# Side-chain replacements in a minibinder against an RNA 2',3'-cyclic phosphodiesterase

A proline, lying between a lysine and two glycines in a target loop, is a landmark of this site on the RNA 2',3'-cyclic phosphodiesterase from Spirochaetales. The starting design, a helical minibinder of 78 residues, packs around it and sets an aspartate-rich loop against nearby arginines. All structures and outcomes here come from computation, with no affinity measured.

Target sequence: MRLFYALTFDEQTLRSLSQIQDTLQPLLLKGRRTAINNLHLTLSFLGEQDPRLLANLTKGLQKLPCDPISLEFSQLGMFTKPGGNIIWLGITKSQQLRTLQSYLVSMLKELPVQFTDSPFTEHVTLFRNAHLVSLPETTRLNCSIQAIRLMHSHQVQGVLTYTPISSNYLSEK

Starting binder: MLSDMSKEEKKRFLRQIIDAMYDDDYDPGFYESIYLFEDEEEFKPIVEKMFEIIKNVDATEEEQKKQKKELLEMLDKL

Computed backbone of the complex, before any changes:
């Protein structure tokens, strides 16, 4: 099973992301829009994992800090990929997010899980296989997190789908 | 950090980056991890090939399958 841990957003934040996607959509020559239910911020990508580890991964998720998390969206960015670009929205650096990632990494090191502990840019993927001539400027926006989730990345009838396996809902404001 | 990884750990990590190049099920944030290999002399031929391939945003699905196969063959020979 292809697994990852992610932050998912409250309804208001999802609408803000969808409005940014709406603004970008007419500027694309090609591209595939991330569905609203697939919008997320990856904390740790696990890759292919033995399904027998799900119980331990779920238990680890429930032990993570669940204090409210408030982030800020930063600038638009782009990753170059064969067949088309990835258009993403960045996250302003946050000590709270770094601390959470450190707890997650420490928990994973206690498990028989092969994963790579490497830094990468915190981002929310807005479009895949995209061709955008230029990146417009964006306004910084508040980003409110609903939950920390263990996600299964798979194809359902040929559609990329992120299915929550387990969730740790953060405390309300 | 790559400096703390064995050769086999580095190969496994690079395999994940190759998978992320071609598989939408992977988090695309893995792409930035390729830059960690810029100073890795043992991996220089495959890393240079990967940078060349990444610039081809118009690659067809058939071309992408051939690219991935070539990269995995290069990785297996290391």
């Amino acid at each position: 099973m292809r697994l990852f841990y992610a932050l998912t957003f409250d309804e208001q934040t999802l609408r803000s992301l969808s409005q940014i996607q709406d603004t970008l959509q007419p500027l694309l020559l090609k591209g595939r829009r991330t569905a609203i239910n697939n919008l997320h911020l990856t904390l740790s990508f696990l890759g292919e994992q033995d399904p027998r580890l799900l119980a331990n991964l779920t238990k680890g998720l429930q032990k993570l800090p669940c204090d409210p998390i408030s982030l800020e969206f930063s600038q638009l960015g782009m990753f170059t990929k064969p067949g088309g670009n990835i258009i993403w929205l960045g996250i302003t650096k946050s000590q709270q997010l770094r601390t959470l990632q450190s707890y997650l990494v420490s928990m994973l090191k206690e498990l028989p899980v092969q994963f790579t502990d490497s830094p990468f840019t915190e981002h929310v993927t807005l479009f895949r296989n995209a061709h955008l001539v230029s990146l417009p400027e964006t306004t910084r926006l508040n980003c409110s997190i609903q939950a920390i989730r263990l996600m299964h990345s798979h194809q359902v009838q040929g559609v990329l789908t992120y299915t929550p396996i387990s969730s740790n809902y953060l405390s309300e404001k | 950090m790559l400096s703390d990884m064995s050769k086999e750990e580095k190969k496994r990590f690079l395999r994940q980056i190759i998978d992320a190049m071609y598989d939408d099920d992977y988090d695309p944030g893995f792409y930035e991890s390729i830059y960690l290999f810029e100073d890795e002399e043992e991996f220089k031929p495959i890393v240079e090939k990967m940078f060349e391939i990444i610039k081809n945003v118009d690659a067809t699905e058939e071309e992408q399958k051939k690219q991935k196969k070539e990269l995995l063959e290069m990785l297996d020979k290391l």

Each variant is made from, and compared with, the baseline, meaning the best design so far. Replacements are always in the binder.

## 1. p.Tyr31His

p.Tyr31His, in helix 2, gives a predicted gain and becomes the baseline. Histidine keeps the tyrosine's packing on target Lys81 and adds a hydrogen bond to the backbone of target Thr80. The smaller polar ring may fit this loop better, since binder Ala20 and Pro28 also gain contacts, although a salt bridge and a hydrogen bond disappear elsewhere.

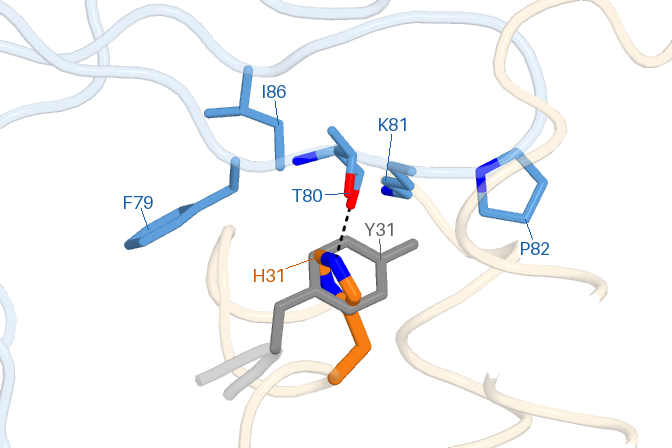
p.Tyr31His beside target Thr80 and Lys81, with the old side chain gray, the new one orange and target residues blue. Throughout, dashed lines are the polar contacts of just the one model drawn; the text follows the consensus of the predictions, so the two can differ.

## 2. p.Asp24Leu

p.Asp24Leu, in the acidic loop, is expected to reduce affinity and is discarded. The backbone hydrogen bond to target Arg128 survives, but the salt bridge with target Arg32 is lost. Leucine probably suits these positively charged surroundings poorly.

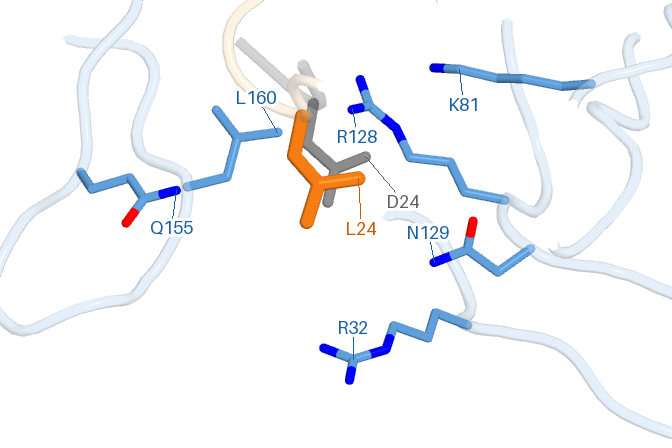
p.Asp24Leu near target Arg32 and Arg128.

## 3. p.Ile54Gln/p.Val57Leu/p.Gln64Trp

p.Ile54Gln/p.Val57Leu/p.Gln64Trp, spanning helix 3, the following loop and helix 4, underperforms in silico and is dropped. Positions 54 and 57 both stop packing on target Thr80. Leu57 lies against target Gly84, Asn85 and His131 and loses the backbone bond to Gly83, while Trp64 extends its packing from target Pro82 to Gly83. A looser hold on Thr80 may contribute, but no replacement is isolated.

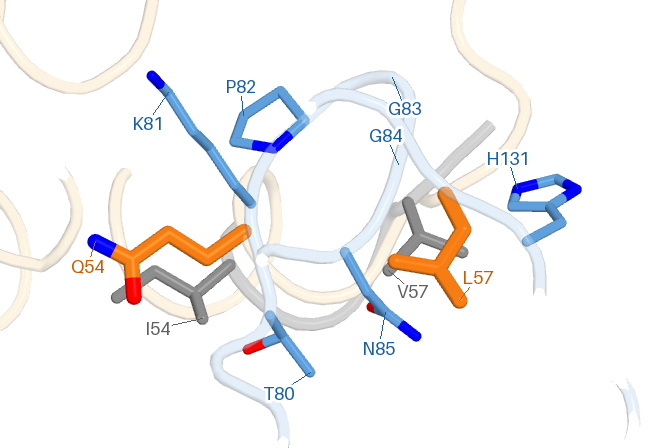
p.Val57Leu and p.Ile54Gln near target Thr80, Gly84 and His131.

## 4. p.Asp58Asn

p.Asp58Asn, in the loop after helix 3, leaves predicted affinity about the same, so the baseline stands. Aspartate's hydrogen bond to target His131 disappears, and asparagine only grazes target Gly83. Both the bond and the charge appear dispensable.

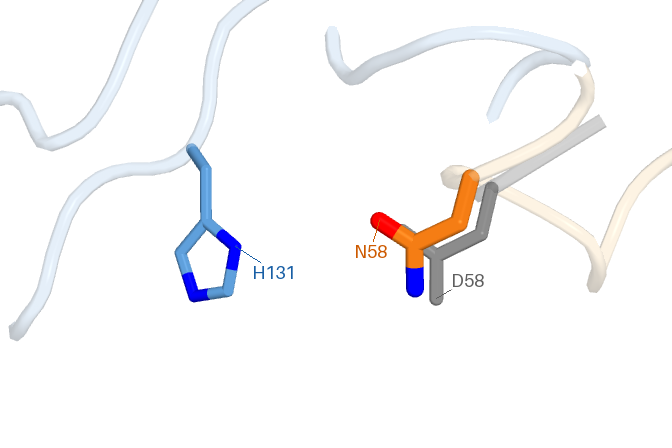
p.Asp58Asn with target His131.

## 5. p.Asp25Pro

For p.Asp25Pro, in the acidic loop, the predicted effect is negative, and aspartate stays. Asp25 forms a salt bridge with target Arg2, packs on Arg2 and His154, and hydrogen-bonds to Gln155 and, through backbone, Ser153. Proline retains only glancing contacts, plausibly because it has neither a charge nor a backbone NH.

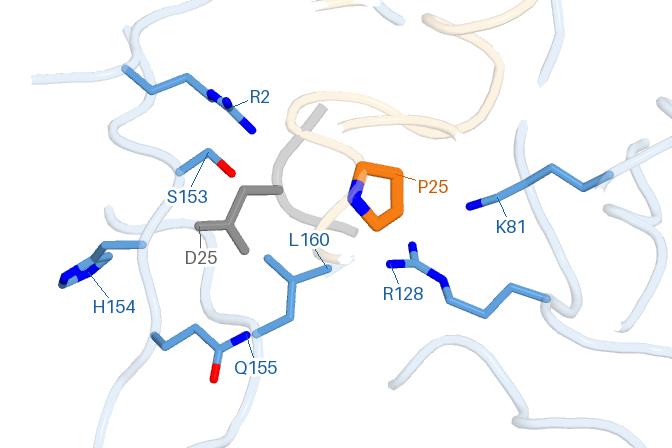
p.Asp25Pro near target Arg2, Ser153 and Gln155.

## 6. p.Arg12Tyr/p.Glu32Gln/p.Val57Thr

p.Arg12Tyr/p.Glu32Gln/p.Val57Thr outperforms the baseline in silico and replaces it. In helix 1, Tyr12 packs on target Gln114, which arginine only brushed. In helix 2, Gln32 preserves packing on target Phe79. Loop residue Thr57, shaped like valine but polar, stays on target Thr80 and adds packing on Gly84 and Asn85, keeping the backbone bond to Gly84 but not to Gly83. The added packing may help, though credit cannot be divided.

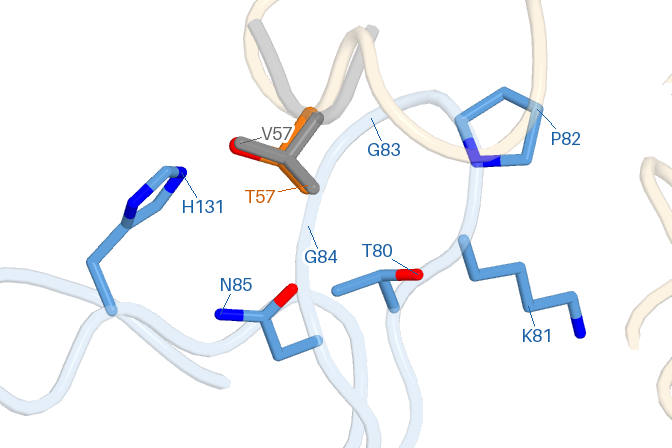
p.Val57Thr near target Thr80, Gly84 and Asn85.

## 7. p.Thr57Asp/p.Ala59Leu

Predicted affinity is lower with p.Thr57Asp/p.Ala59Leu, both in the loop after helix 3, and neither is kept. Asp57 trades packing on target Thr80 and Gly84 for hydrogen bonds with Asn85 and His131. Leu59 packs on target Pro82, whereas alanine scarcely reached Gly83. The new contacts evidently fail to compensate, and either replacement could be responsible.

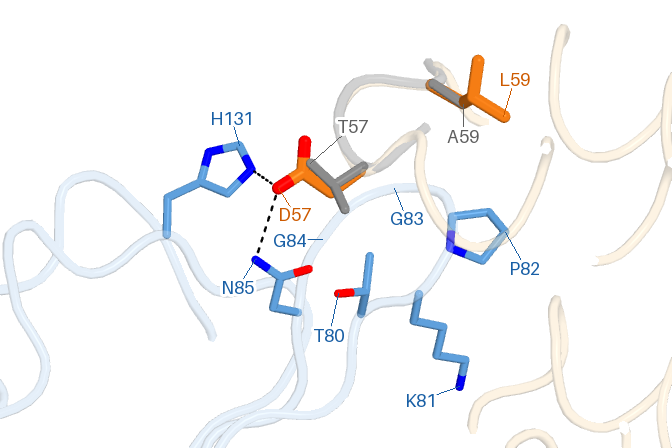
p.Thr57Asp and p.Ala59Leu near target Pro82, Asn85 and His131.

## 8. p.Gln32Phe

p.Gln32Phe, in helix 2, brings a predicted loss and is set aside. Phenylalanine packs on target Thr121 as well as Phe79. However, binder Gln16 loses its hydrogen bond to target Thr116, and binder Ile54 leaves target Thr80, suggesting that the ring shifts the binder.

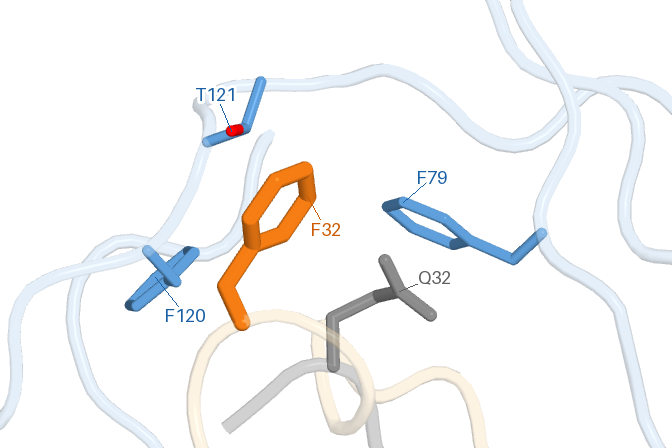
p.Gln32Phe near target Phe79 and Thr121, with the old binder laid onto the new pose.

## 9. p.Tyr26Glu/p.Asp27Glu/p.Ile53Asn

The predicted effect of p.Tyr26Glu/p.Asp27Glu/p.Ile53Asn is roughly neutral, and the baseline is retained. In the acidic loop, Glu26 still packs on target Arg2 and Phe45 and adds a salt bridge with Arg2. Glu27 reproduces aspartate's contacts with target Thr42 and Phe45. In helix 3, Asn53 largely gives up packing on target Pro82, while binder Asn56 gains a backbone bond to target Gly83. These changes may cancel.

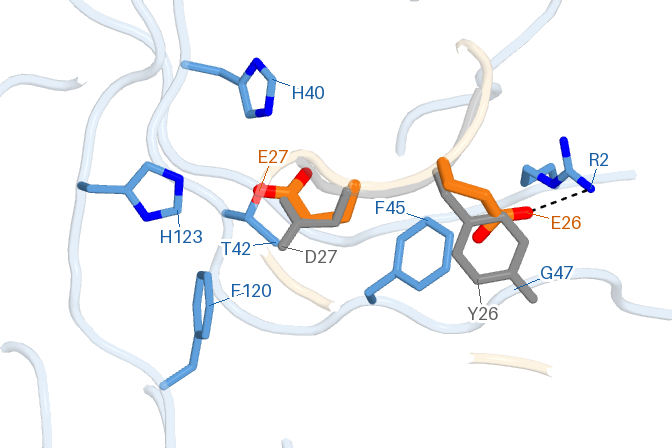
p.Asp27Glu and p.Tyr26Glu near target Arg2, Thr42 and Phe45.

## 10. p.Thr57His

p.Thr57His is expected to reduce affinity, so threonine remains in this loop. Histidine keeps the backbone bond to target Gly84 but exchanges packing on Thr80 for His131. Leucine and aspartate make the same exchange in variants 3 and 7, suggesting that a compact, beta-branched side chain fits best.

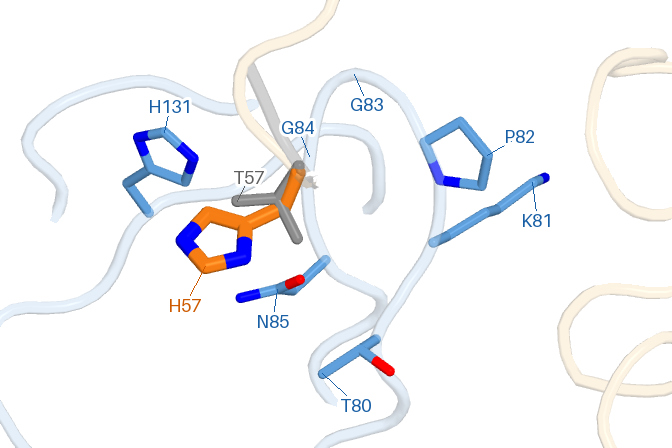
p.Thr57His near target Thr80, Gly84 and His131.

## 11. p.Tyr26Glu/p.Asp27Glu

p.Tyr26Glu/p.Asp27Glu underperforms in silico and is not adopted. Both loop glutamates preserve the old contacts, and Glu26 adds a salt bridge with target Arg2 and a backbone bond to Arg128. Helix 1, however, loses contacts with target Gln114, Thr116 and Pro82, which may outweigh these additions. Comparison with variant 9 implies that p.Ile53Asn offsets the cost, for reasons the contacts leave unclear.

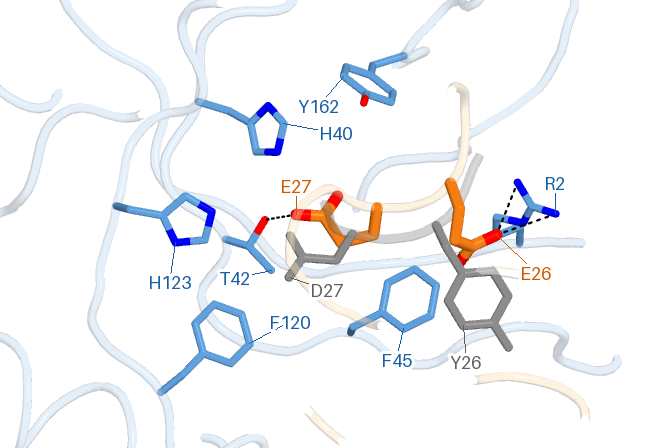
p.Asp27Glu and p.Tyr26Glu beside target Arg2, Thr42 and Phe45.

## 12. p.Gln32Trp

With p.Gln32Trp, in helix 2, predicted affinity is lower, and glutamine stays. Tryptophan keeps contact with target Phe79 and adds packing and a hydrogen bond at Thr121. Meanwhile binder Asp25 and Asp27 lose hydrogen bonds to target Ser153 and Thr42, respectively. As with phenylalanine, local bulk seems to cost contacts elsewhere.

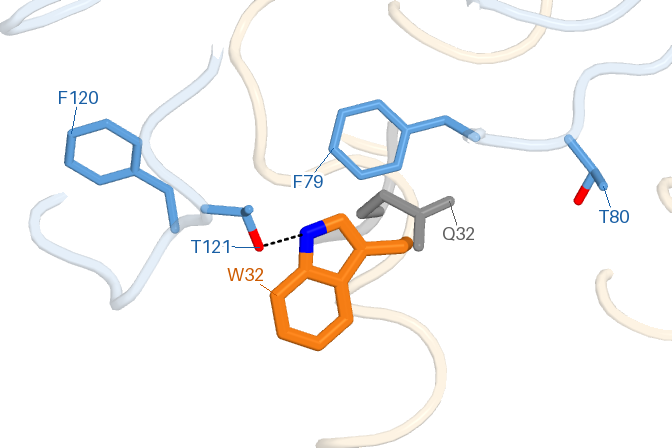
p.Gln32Trp near target Phe79 and Thr121.

## 13. p.Ser33Asn

p.Ser33Asn, in helix 2, is expected to enhance affinity and is carried forward. Serine grazes target Ser118, and asparagine only grazes Ser118 and Pro119, so direct contacts explain little. The benefit may be indirect: binder Phe13 gains packing on target Ser118, and binder Thr57 gains hydrogen bonds with target Gly83 and His131.

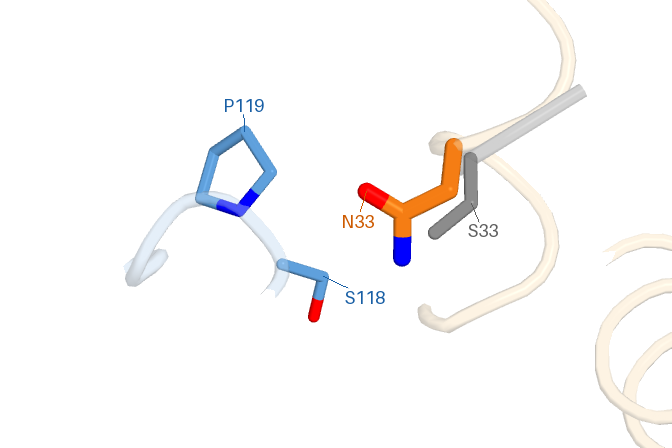
p.Ser33Asn near target Ser118 and Pro119.

## 14. p.Met1Leu

p.Met1Leu, at the binder's N terminus, produces a predicted loss and is discarded. Both side chains pack on target Asp117 and Ser118, so local contacts do not account for the result. A distant salt bridge, from binder Asp24 to target Arg128, disappears and may contribute.

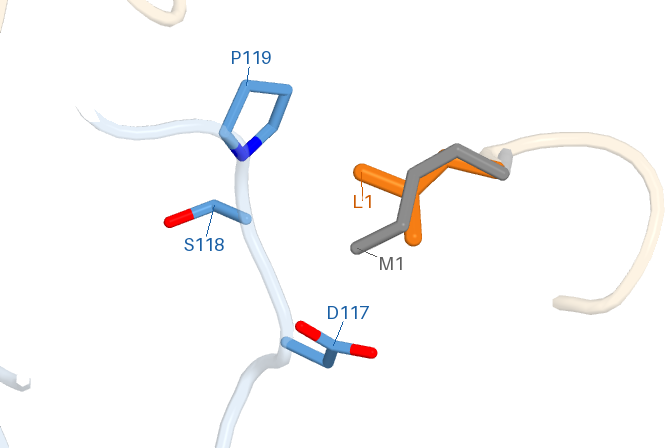
p.Met1Leu beside target Asp117 and Ser118.

## 15. p.Pro28Met

The predicted effect of p.Pro28Met, just before helix 2, is negative, and proline is retained. Pro28 packs on target Ile86, Thr125 and Arg128 and makes a backbone hydrogen bond with His123. Methionine keeps only Thr125. Binder Asp19 and Asp24 also lose salt bridges, suggesting that the rigid ring helps position the acidic loop.

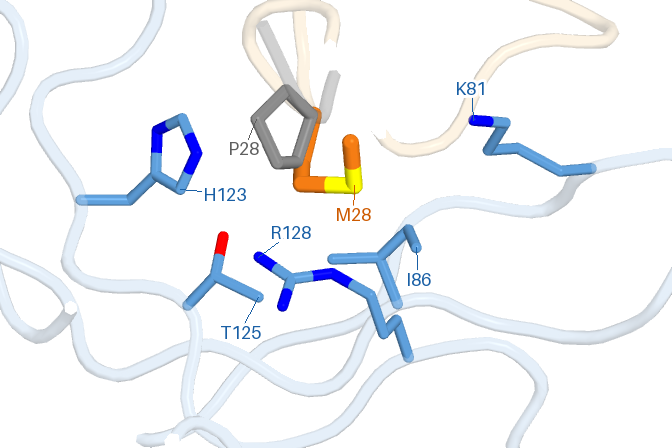
p.Pro28Met near target Ile86, His123, Thr125 and Arg128.

## 16. p.Lys55Met/p.Asn56Asp

Predicted affinity is higher with p.Lys55Met/p.Asn56Asp, which becomes the baseline. At the end of helix 3, Met55 packs on target Thr80, where lysine had no stable target contact. Loop residue Asp56 replaces light contacts with a backbone bond to target Gly83, and binder Ile54 gains one to target Lys81, while binder Thr57 loses two hydrogen bonds. Nonpolar packing and backbone pairing plausibly secure the target loop, though neither replacement is tested alone.

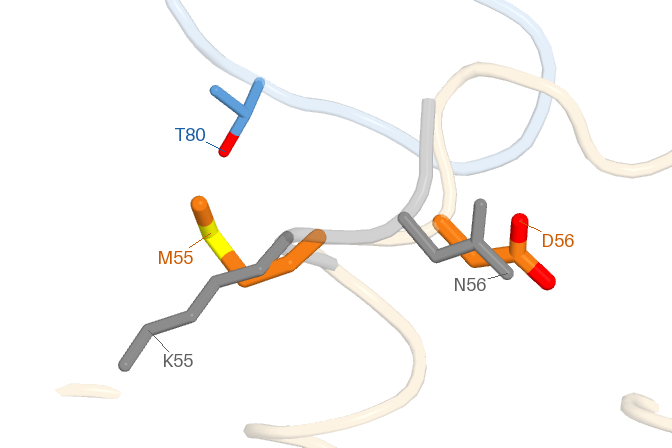
p.Asn56Asp and p.Lys55Met with target Thr80.

## 17. p.Ala20Tyr/p.Tyr22Asn/p.Phe30Val

p.Ala20Tyr/p.Tyr22Asn/p.Phe30Val causes a large predicted loss and is rejected. In the baseline, helix 1 residues Ala20 and Tyr22 supply a backbone bond to target Lys81 and packing on Pro82, respectively, while Phe30 in helix 2 just reaches target Ser118. The variant cannot be placed reliably on the target, so its contacts are unknown. Crowding at position 20 and removal of two aromatic rings are possible causes.

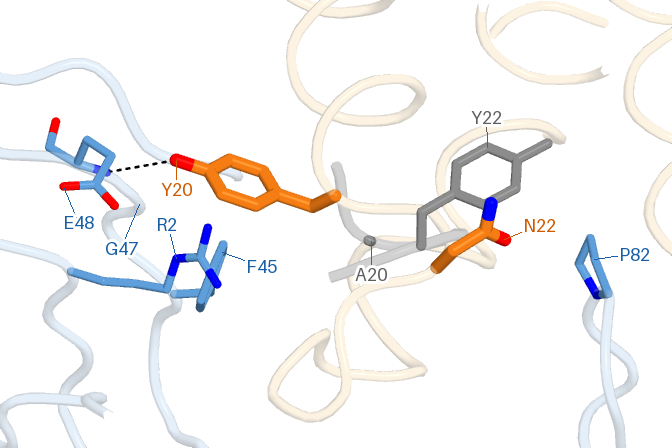
p.Ala20Tyr and p.Tyr22Asn with target Arg2, Phe45 and Pro82.

## 18. p.Asp23Glu

p.Asp23Glu, in the acidic loop, underperforms in silico, leaving the baseline unchanged. Glutamate keeps the salt bridge with target Arg2 but no longer packs on it, and binder Asp19 and Asp24 lose salt bridges with target Arg2 and Arg128, respectively. The extra methylene probably disturbs this network.

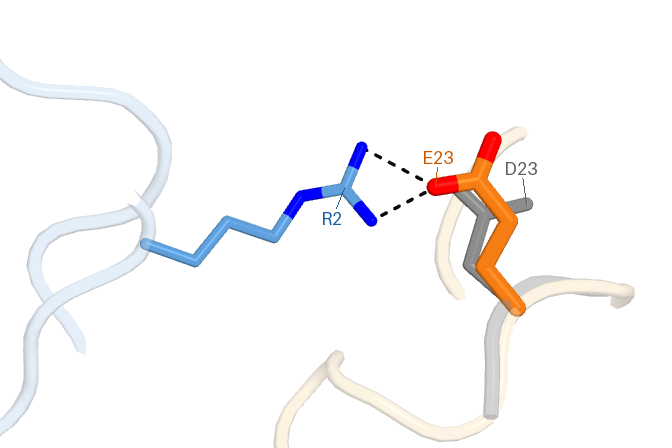
p.Asp23Glu with target Arg2.

## Final design and target preferences

The best design is variant 16, carrying p.Arg12Tyr/p.Tyr31His/p.Glu32Gln/p.Ser33Asn/p.Lys55Met/p.Asn56Asp/p.Val57Thr. It shows a large predicted gain over the start, and its interface is modelled with confidence.

Final binder: MLSDMSKEEKKYFLRQIIDAMYDDDYDPGFHQNIYLFEDEEEFKPIVEKMFEIIMDTDATEEEQKKQKKELLEMLDKL

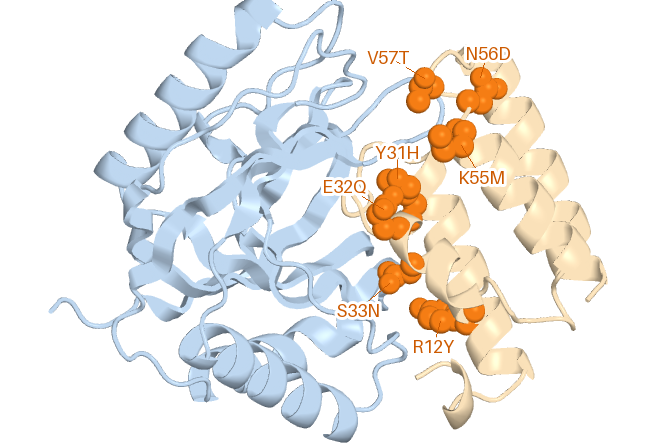
The final complex, with the target pale blue, the binder pale orange and side chains that differ from the start as orange spheres.

The predictions favor aspartates at binder positions 23 to 25, which, with Asp19, engage target Arg2, Arg32 and Arg128. Binder Tyr26 and Asp27 cover target Phe45, and a rigid Pro28 fits against target Ile86 and Thr125.

Along target Thr80 to Gly84, the predictions favor a small polar ring at binder position 31 and backbone pairing from positions 54, 56 and 57, with a compact threonine at 57. Binder Met21, Tyr22 and Met55 supply packing on this loop. Binder Met1, Tyr12, Phe13 and Gln16 hold the target's Gln114 to Pro119 segment, and Asn33 is preferred to serine nearby.

The predictions disfavor losing the charge at binder positions 24 or 25, lengthening Asp23, exchanging Pro28 for a flexible chain, and placing aromatic rings at 32 or 57. Extra local contacts tend not to help when established ones elsewhere are lost.